Student: The binder covers a surface of strands and loops, with a helix alongside, on a replication-relaxation family protein from Bacillaceae.

The target sequence is MNLSERQERILLSLKKLDFLNRDQLSTIHRLGTKRNTNRVIKDLSTYLSSFREDDKSTIYFLNKEGREYVNSNKERKKNKFVNHVIMRNDFYIHAKFPHDWRNEMKITDSEETVICDAWFKSDGKYHFLEVDSL

The starting minibinder, our first incumbent, is EGDPTVIAYIIRDGKISGIIELKPDEETLKKVKNPKDKKLLRILIRLKKKGLFTPEYLIKQNQ

This is the structural model for those sequences.
Amino acid sequence: MNLSERQERILLSLKKLDFLNRDQLSTIHRLGTKRNTNRVIKDLSTYLSSFREDDKSTIYFLNKEGREYVNSNKERKKNKFVNHVIMRNDFYIHAKFPHDWRNEMKITDSEETVICDAWFKSDGKYHFLEVDSL
Amino acid sequence: EGDPTVIAYIIRDGKISGIIELKPDEETLKKVKNPKDKKLLRILIRLKKKGLFTPEYLIKQNQ
């Protein structure tokens, strides 16, 4: 009936990061082997939807049951931006899982507005992330 | 410290292949070609000049 603390953390990470592949889930949640990672994900199948692009890793996101469990109103579907989100989340891991992380951070002054891919605070500095901006 | 850092990186083959740090100053602004990065840098430079580059200001814009 109730999920474990680890299971809840996994669903909450998908609420925060939108889409994660298997390796990202394993790294973020310290799931260890492929076998254990697959088992943990399978045990959450009631709350997750997934898809796979060609020979790439399976990508997971919250389904309706998962969104209800973590109180998320954000519906997610496979679209052309998923790989951009996966790359953004690779940087979240590279940056060592910043606690102060926001997706789609709006930055504006009296003249202009931009939405950057992410913002995070680390080591007393503010970082504004732009993925594939070159 | 406390200065903003703009991070742009190139990912190839599923790995971060490079990280380019774009400091919000006029010299960097002249070199950047990507329109979105230039806009971000312009905004950050103006906020610094006005003394509005603070956690309180940035967080309030996103509440």

Tutor: Every structure and binding effect we discuss is predicted by computation, not measured in a laboratory.

Student: Is complex formation favoured or disfavoured by Ile7Phe, in the binder's first strand?

Tutor: Neither, by prediction, so the incumbent stays. Phenylalanine rests against target His127 as isoleucine does, though the backbone hydrogen bond to target Phe128 is lost.

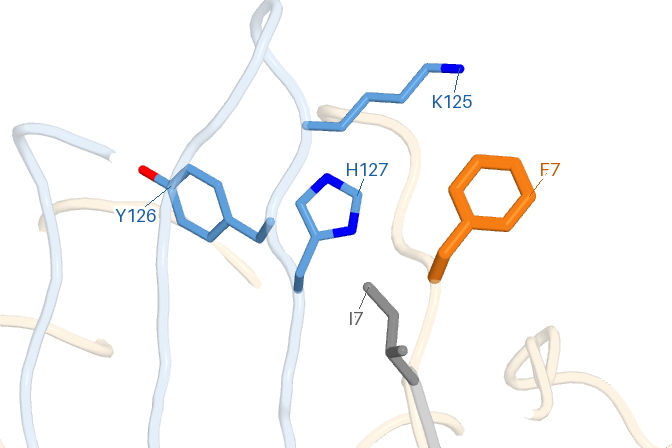
Ile7Phe, with the old side chain gray, the new one orange, and target Lys125, Tyr126 and His127 blue. Throughout, dashed lines are the polar contacts of just the one model drawn; a bond that most other predictions lack is treated as absent in the text.

Student: Is the Leu44Ile mutant, altered in the second helix, a better binder than the incumbent?

Tutor: No, they're predicted to be on par. Both of these similarly sized side chains lean on target Phe128.

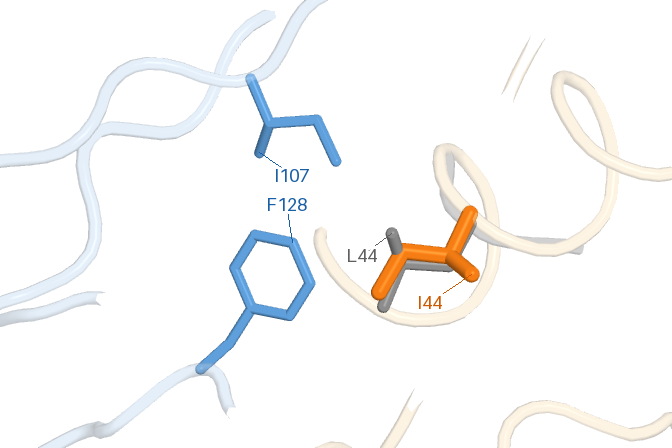
Leu44Ile with target Ile107 and Phe128.

Student: Does Ile19Leu, in the second strand, improve complementarity?

Tutor: No, modelled binding is about unchanged. Leucine gives up isoleucine's contacts with target Phe91 and His94, suggesting that they contribute little in this design.

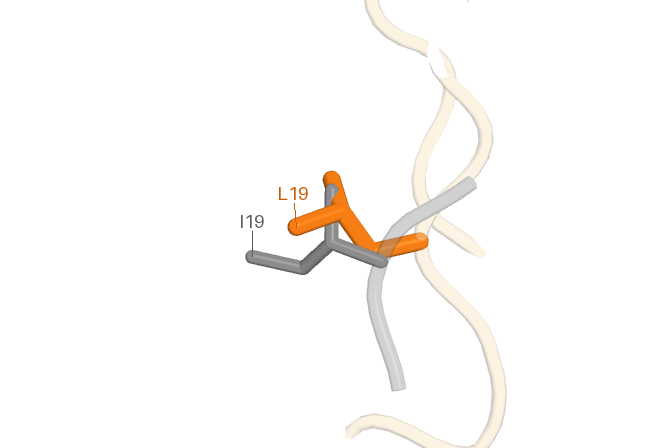
Ile19Leu, with no target residue near enough to draw.

Student: What's the effect of Lys36Trp, in the second helix?

Tutor: Neutral, as computed. Lysine touches target Val114, bonds to the Ile115 backbone and pairs with Glu130. Tryptophan instead lies against target Cys116 and Glu130, which may compensate.

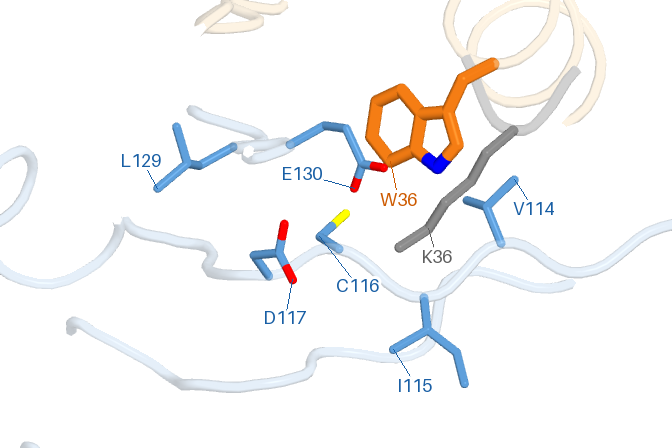
Lys36Trp with target Val114, Ile115, Cys116 and Glu130.

Student: Evaluate the effect on affinity of Val6Phe, Ile19Leu and Pro55Thr together.

Tutor: No discernible effect is predicted, and the starting design remains the incumbent. In the first strand, Phe6 reaches target Tyr126 as well as Phe128. In the third helix, Thr55 replaces packing against that tyrosine with hydrogen bonds, while Leu19 again loses the target helix.

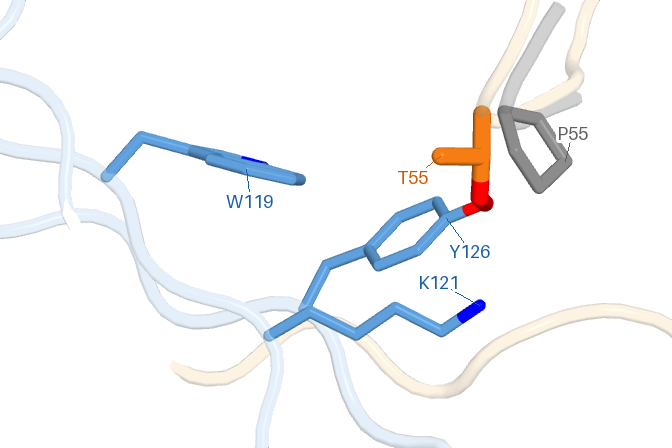
Pro55Thr with target Trp119, Lys121 and Tyr126.

Student: Does Ile59Phe, in the third helix, favour or disfavour complex formation?

Tutor: Formation is predicted to be favoured, and this mutant becomes the incumbent. Isoleucine only grazes target Arg102, whereas phenylalanine settles against Arg102, Met105 and Trp119. The larger ring probably covers surface beyond isoleucine's reach.

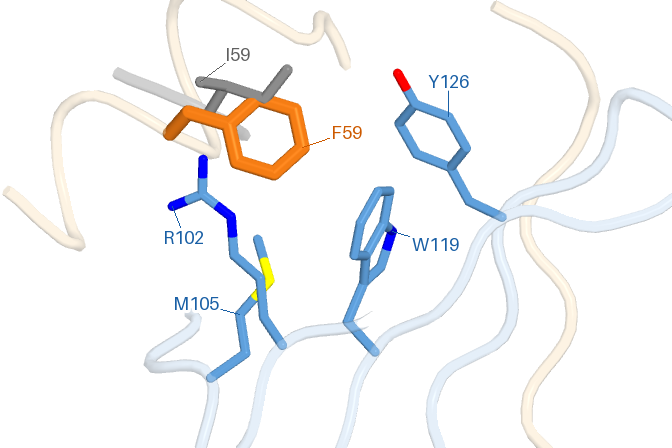
Ile59Phe with target Arg102, Met105 and Trp119.

Student: Does Ile11Val, in the first strand, make a better binder?

Tutor: No, it's on par in the predictions and is set aside. Valine keeps the contact with target Met87 and the backbone bond to Asp132, but sheds the packing against Val131 and Asp132.

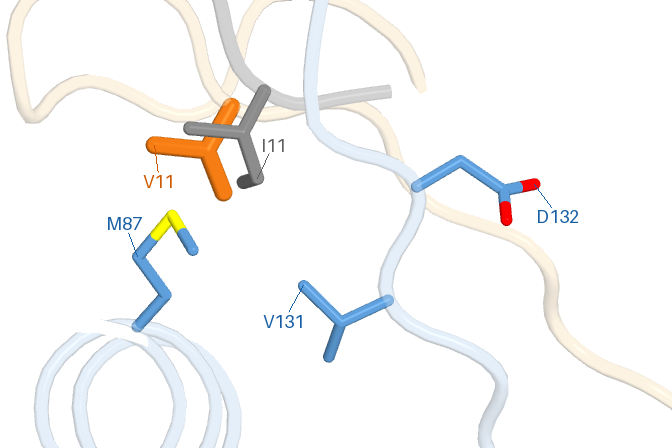
Ile11Val with target Met87, Val131 and Asp132.

Student: Do Ile7Trp, Ile11Val and the loop mutation Phe53Ile together improve complementarity?

Tutor: Yes, predicted binding improves, and all three carry forward. Trp7 keeps isoleucine's backbone bonds and its packing with target Phe91, Phe120 and His127, losing Leu129 but adding a hydrogen bond to His127. Val11 packs less but gains a backbone bond to target Leu134. Ile53 keeps target Tyr126 and releases Phe128. The new bonds may help, but no single mutation can take the credit.

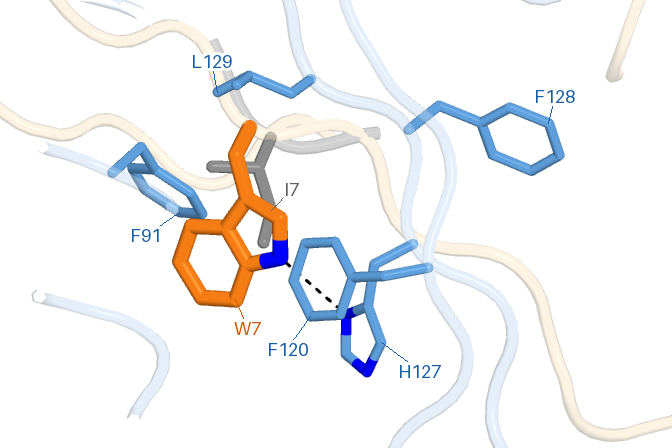
Ile7Trp with target Phe91, Phe120 and His127.

Student: What's the effect of Thr5Pro, in the first strand?

Tutor: Negative, by prediction. Threonine's backbone bonds to target Tyr126 and Phe128; proline keeps only the former, and binder Trp7 loses target Phe91 and His127. Proline has no backbone NH to donate, which probably frays the strand pairing.

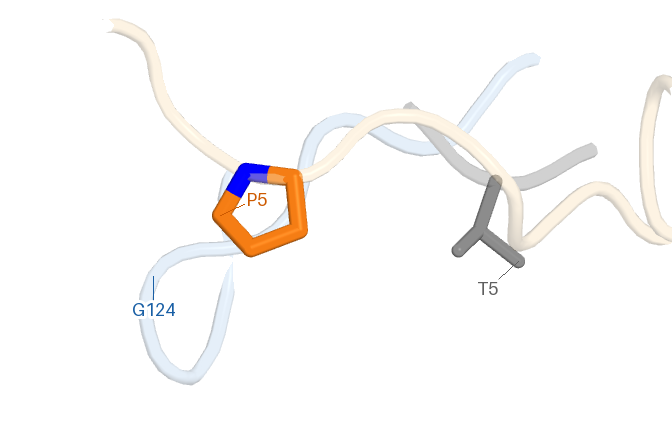
Thr5Pro with target Gly124.

Student: How does the loop mutation Asn34Tyr affect affinity?

Tutor: Computed affinity decreases. Asparagine just brushes target Asp132, while tyrosine lies against Ser133 and Leu134. However, binder Lys36 loses its salt bridge to target Asp117, so accommodating the ring may unsettle its neighbours.

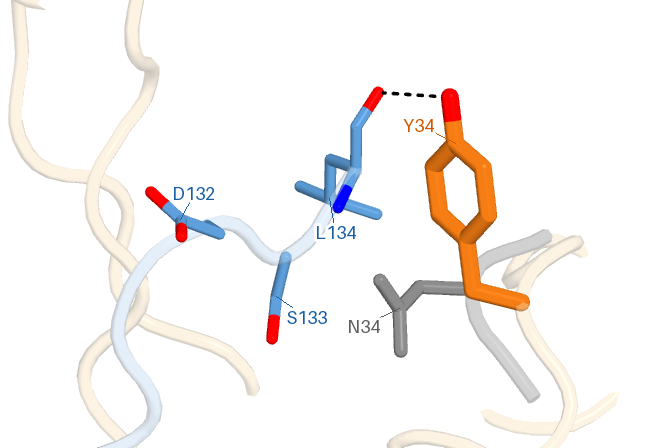
Asn34Tyr with target Asp132, Ser133 and Leu134.

Student: Is complex formation favoured or disfavoured by Trp7Tyr?

Tutor: Disfavoured, in the model. Tyrosine preserves the packing with target Phe91, Phe120 and His127 and the same hydrogen-bond partners, so these contacts don't explain the decline.

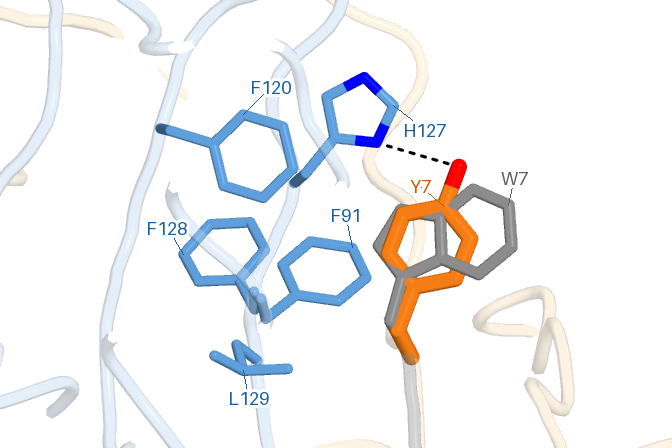
Trp7Tyr with target Phe91, Phe120 and His127.

Student: Is the Pro55Glu mutant a better binder than the incumbent?

Tutor: Yes, it's predicted to be better, and it takes over. Glutamate retains proline's packing against target Tyr126, adds a backbone hydrogen bond to it, and forms a salt bridge with target Lys121. Threonine also bonds to that tyrosine, without a gain, so charge pairing may be the difference, although threonine's accompanying mutations blur the comparison.

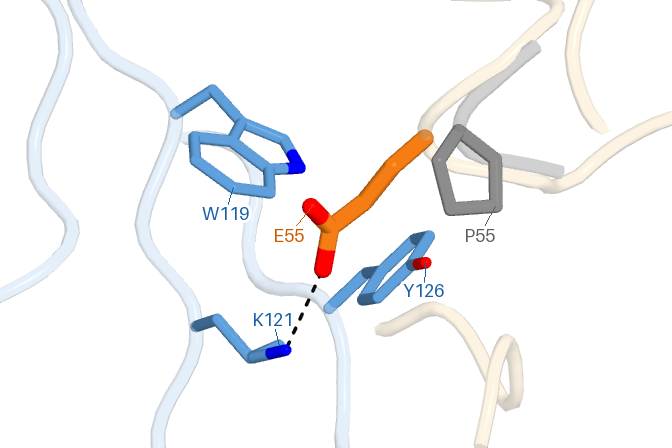
Pro55Glu with target Trp119, Lys121 and Tyr126.

Student: Does Ile43Val, in the second helix, improve the fit?

Tutor: No, expected binding is about the same, so isoleucine stays. It touches target Ile107, Thr108, Asp109, Glu112, Thr113 and Val114. The smaller valine keeps Ile107, Asp109 and Glu112, which apparently suffices.

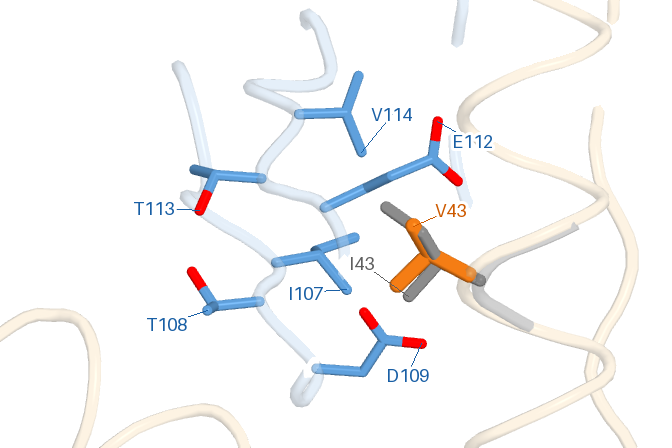
Ile43Val with target Ile107, Asp109, Glu112 and Val114.

Student: What's the combined effect of Pro4Arg, Tyr9His and Val11Arg, all in the first strand?

Tutor: Strongly negative, as modelled. Arg4 loses proline's contact with target Phe128. Tyr9 spans target Met87, Asp90, Phe91, Leu129 and Val131, whereas histidine touches only Asp132. Arg11 scarcely reaches target Met87, and backbone bonds disappear along the strand. The pairing seems to come undone, but the blame cannot be assigned to one mutation.

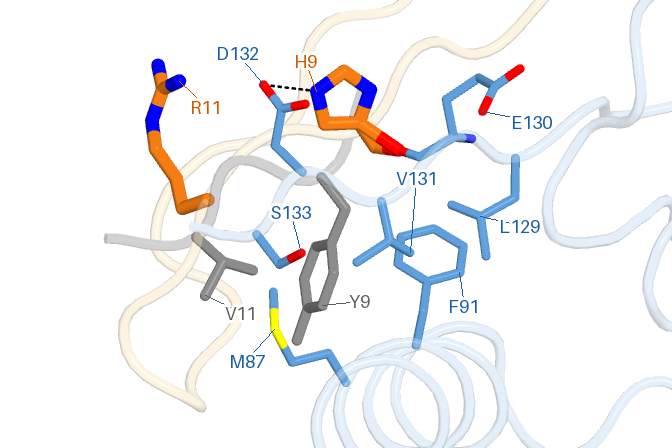
Tyr9His and Val11Arg with target Met87, Phe91, Val131 and Asp132.

Student: Evaluate Lys36Trp again, now on the present incumbent.

Tutor: Predicted affinity decreases sharply. Tryptophan keeps only target Val114, forfeiting the bond to the Ile115 backbone and salt bridges with both Asp117 and Glu130. In the starting design, where this swap is neutral, lysine lacks the Asp117 bridge and tryptophan finds other packing. Lysine's value thus seems to depend on the surrounding interface.

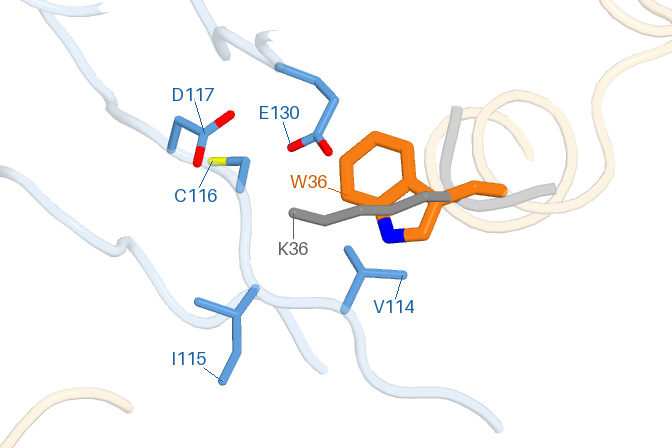
Lys36Trp with target Val114, Ile115, Asp117 and Glu130.

Student: Does Leu40Arg, in the second helix, favour or disfavour the complex?

Tutor: The complex is predicted to be heavily disfavoured. Leucine sits against target Ile107, Val114 and Glu130. Arginine gains Cys116 and a salt bridge to Glu130 but loses Ile107, while binder Tyr9 loses target Met87 and Asp90. A long, charged side chain probably suits this partly hydrophobic site poorly.

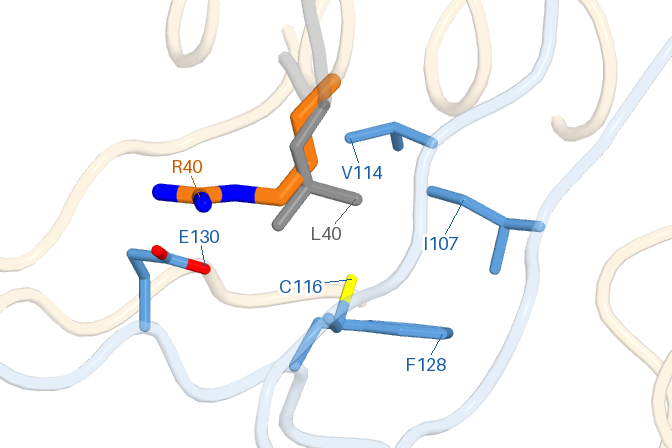
Leu40Arg with target Ile107, Val114, Cys116 and Glu130.

Student: Is the Leu44Phe mutant a better binder?

Tutor: No, it's computed to be far poorer. The ring keeps target Phe128 and adds Ile107, but binder Tyr9 loses target Met87, Asp90 and Val131. Since isoleucine is tolerated here in the starting design, extra bulk may be shifting the binder.

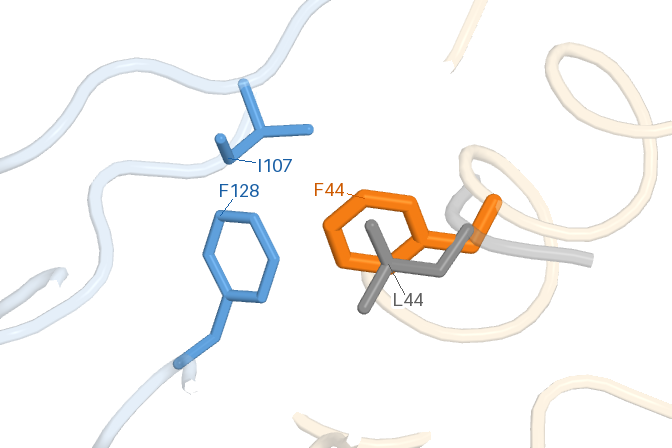
Leu44Phe with target Ile107 and Phe128.

Student: Do Ala8Ile, Asp37Gln and Lys39Thr together improve complementarity?

Tutor: No, modelled binding is essentially unchanged, and the incumbent stays. In the first strand, Ile8 packs against target Glu130, which alanine hardly reaches. In the second helix, Gln37 removes a negative charge near target Glu130 and Asp132 and hydrogen-bonds to the latter, while Thr39 keeps target Glu112 but loses Val114. Gains and losses may cancel.

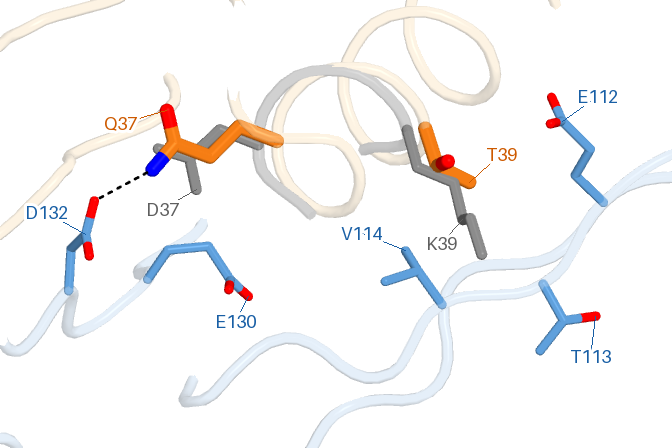
Lys39Thr and Asp37Gln with target Glu112, Val114, Glu130 and Asp132.

Student: What's the effect of Ile43Phe on binding, in brief?

Tutor: Very negative, by prediction. Phenylalanine loses isoleucine's contacts with target Thr108, Asp109 and Thr113, and binder Lys36 loses its hold on target Val114 and Ile115. With valine tolerated, the ring is probably too bulky.

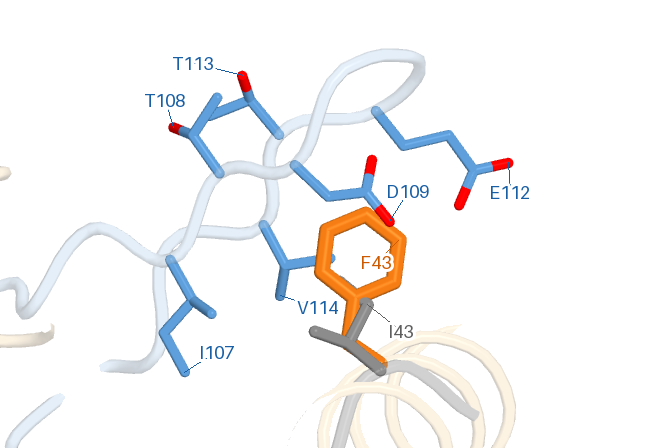
Ile43Phe with target Ile107, Thr108, Glu112 and Val114.

Student: Which design is best overall?

Tutor: The one carrying Ile7Trp, Ile11Val, Phe53Ile, Pro55Glu and Ile59Phe. It is predicted to bind far better than the start, with a confidently modelled interface.

Its sequence is EGDPTVWAYIVRDGKISGIIELKPDEETLKKVKNPKDKKLLRILIRLKKKGLITEEYLFKQNQ

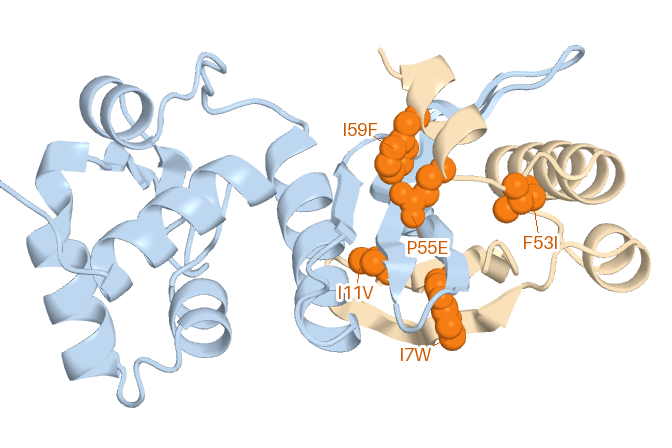
The final complex, with the target pale blue, the binder pale orange and the mutated side chains as orange spheres.

Student: What does this target want from a binder?

Tutor: The predictions favour a strand whose backbone pairs with the target from Tyr126 to Leu134, with binder Trp7 and Tyr9 covering the surface around target Phe91. In the binder's third helix, they favour an aromatic ring at 59, against target Met105 and Trp119, and glutamate at 55, beside target Lys121. In the second helix, they favour lysine at 36, near target Asp117 and Glu130, and moderately sized aliphatic side chains at 40, 43 and 44.

They argue against proline at binder position 5, tyrosine at 7 or 34, arginine at 40, phenylalanine at 43 or 44, and making 4, 9 and 11 more polar together. A new local contact seems a poor bargain when it disturbs the rest of the interface.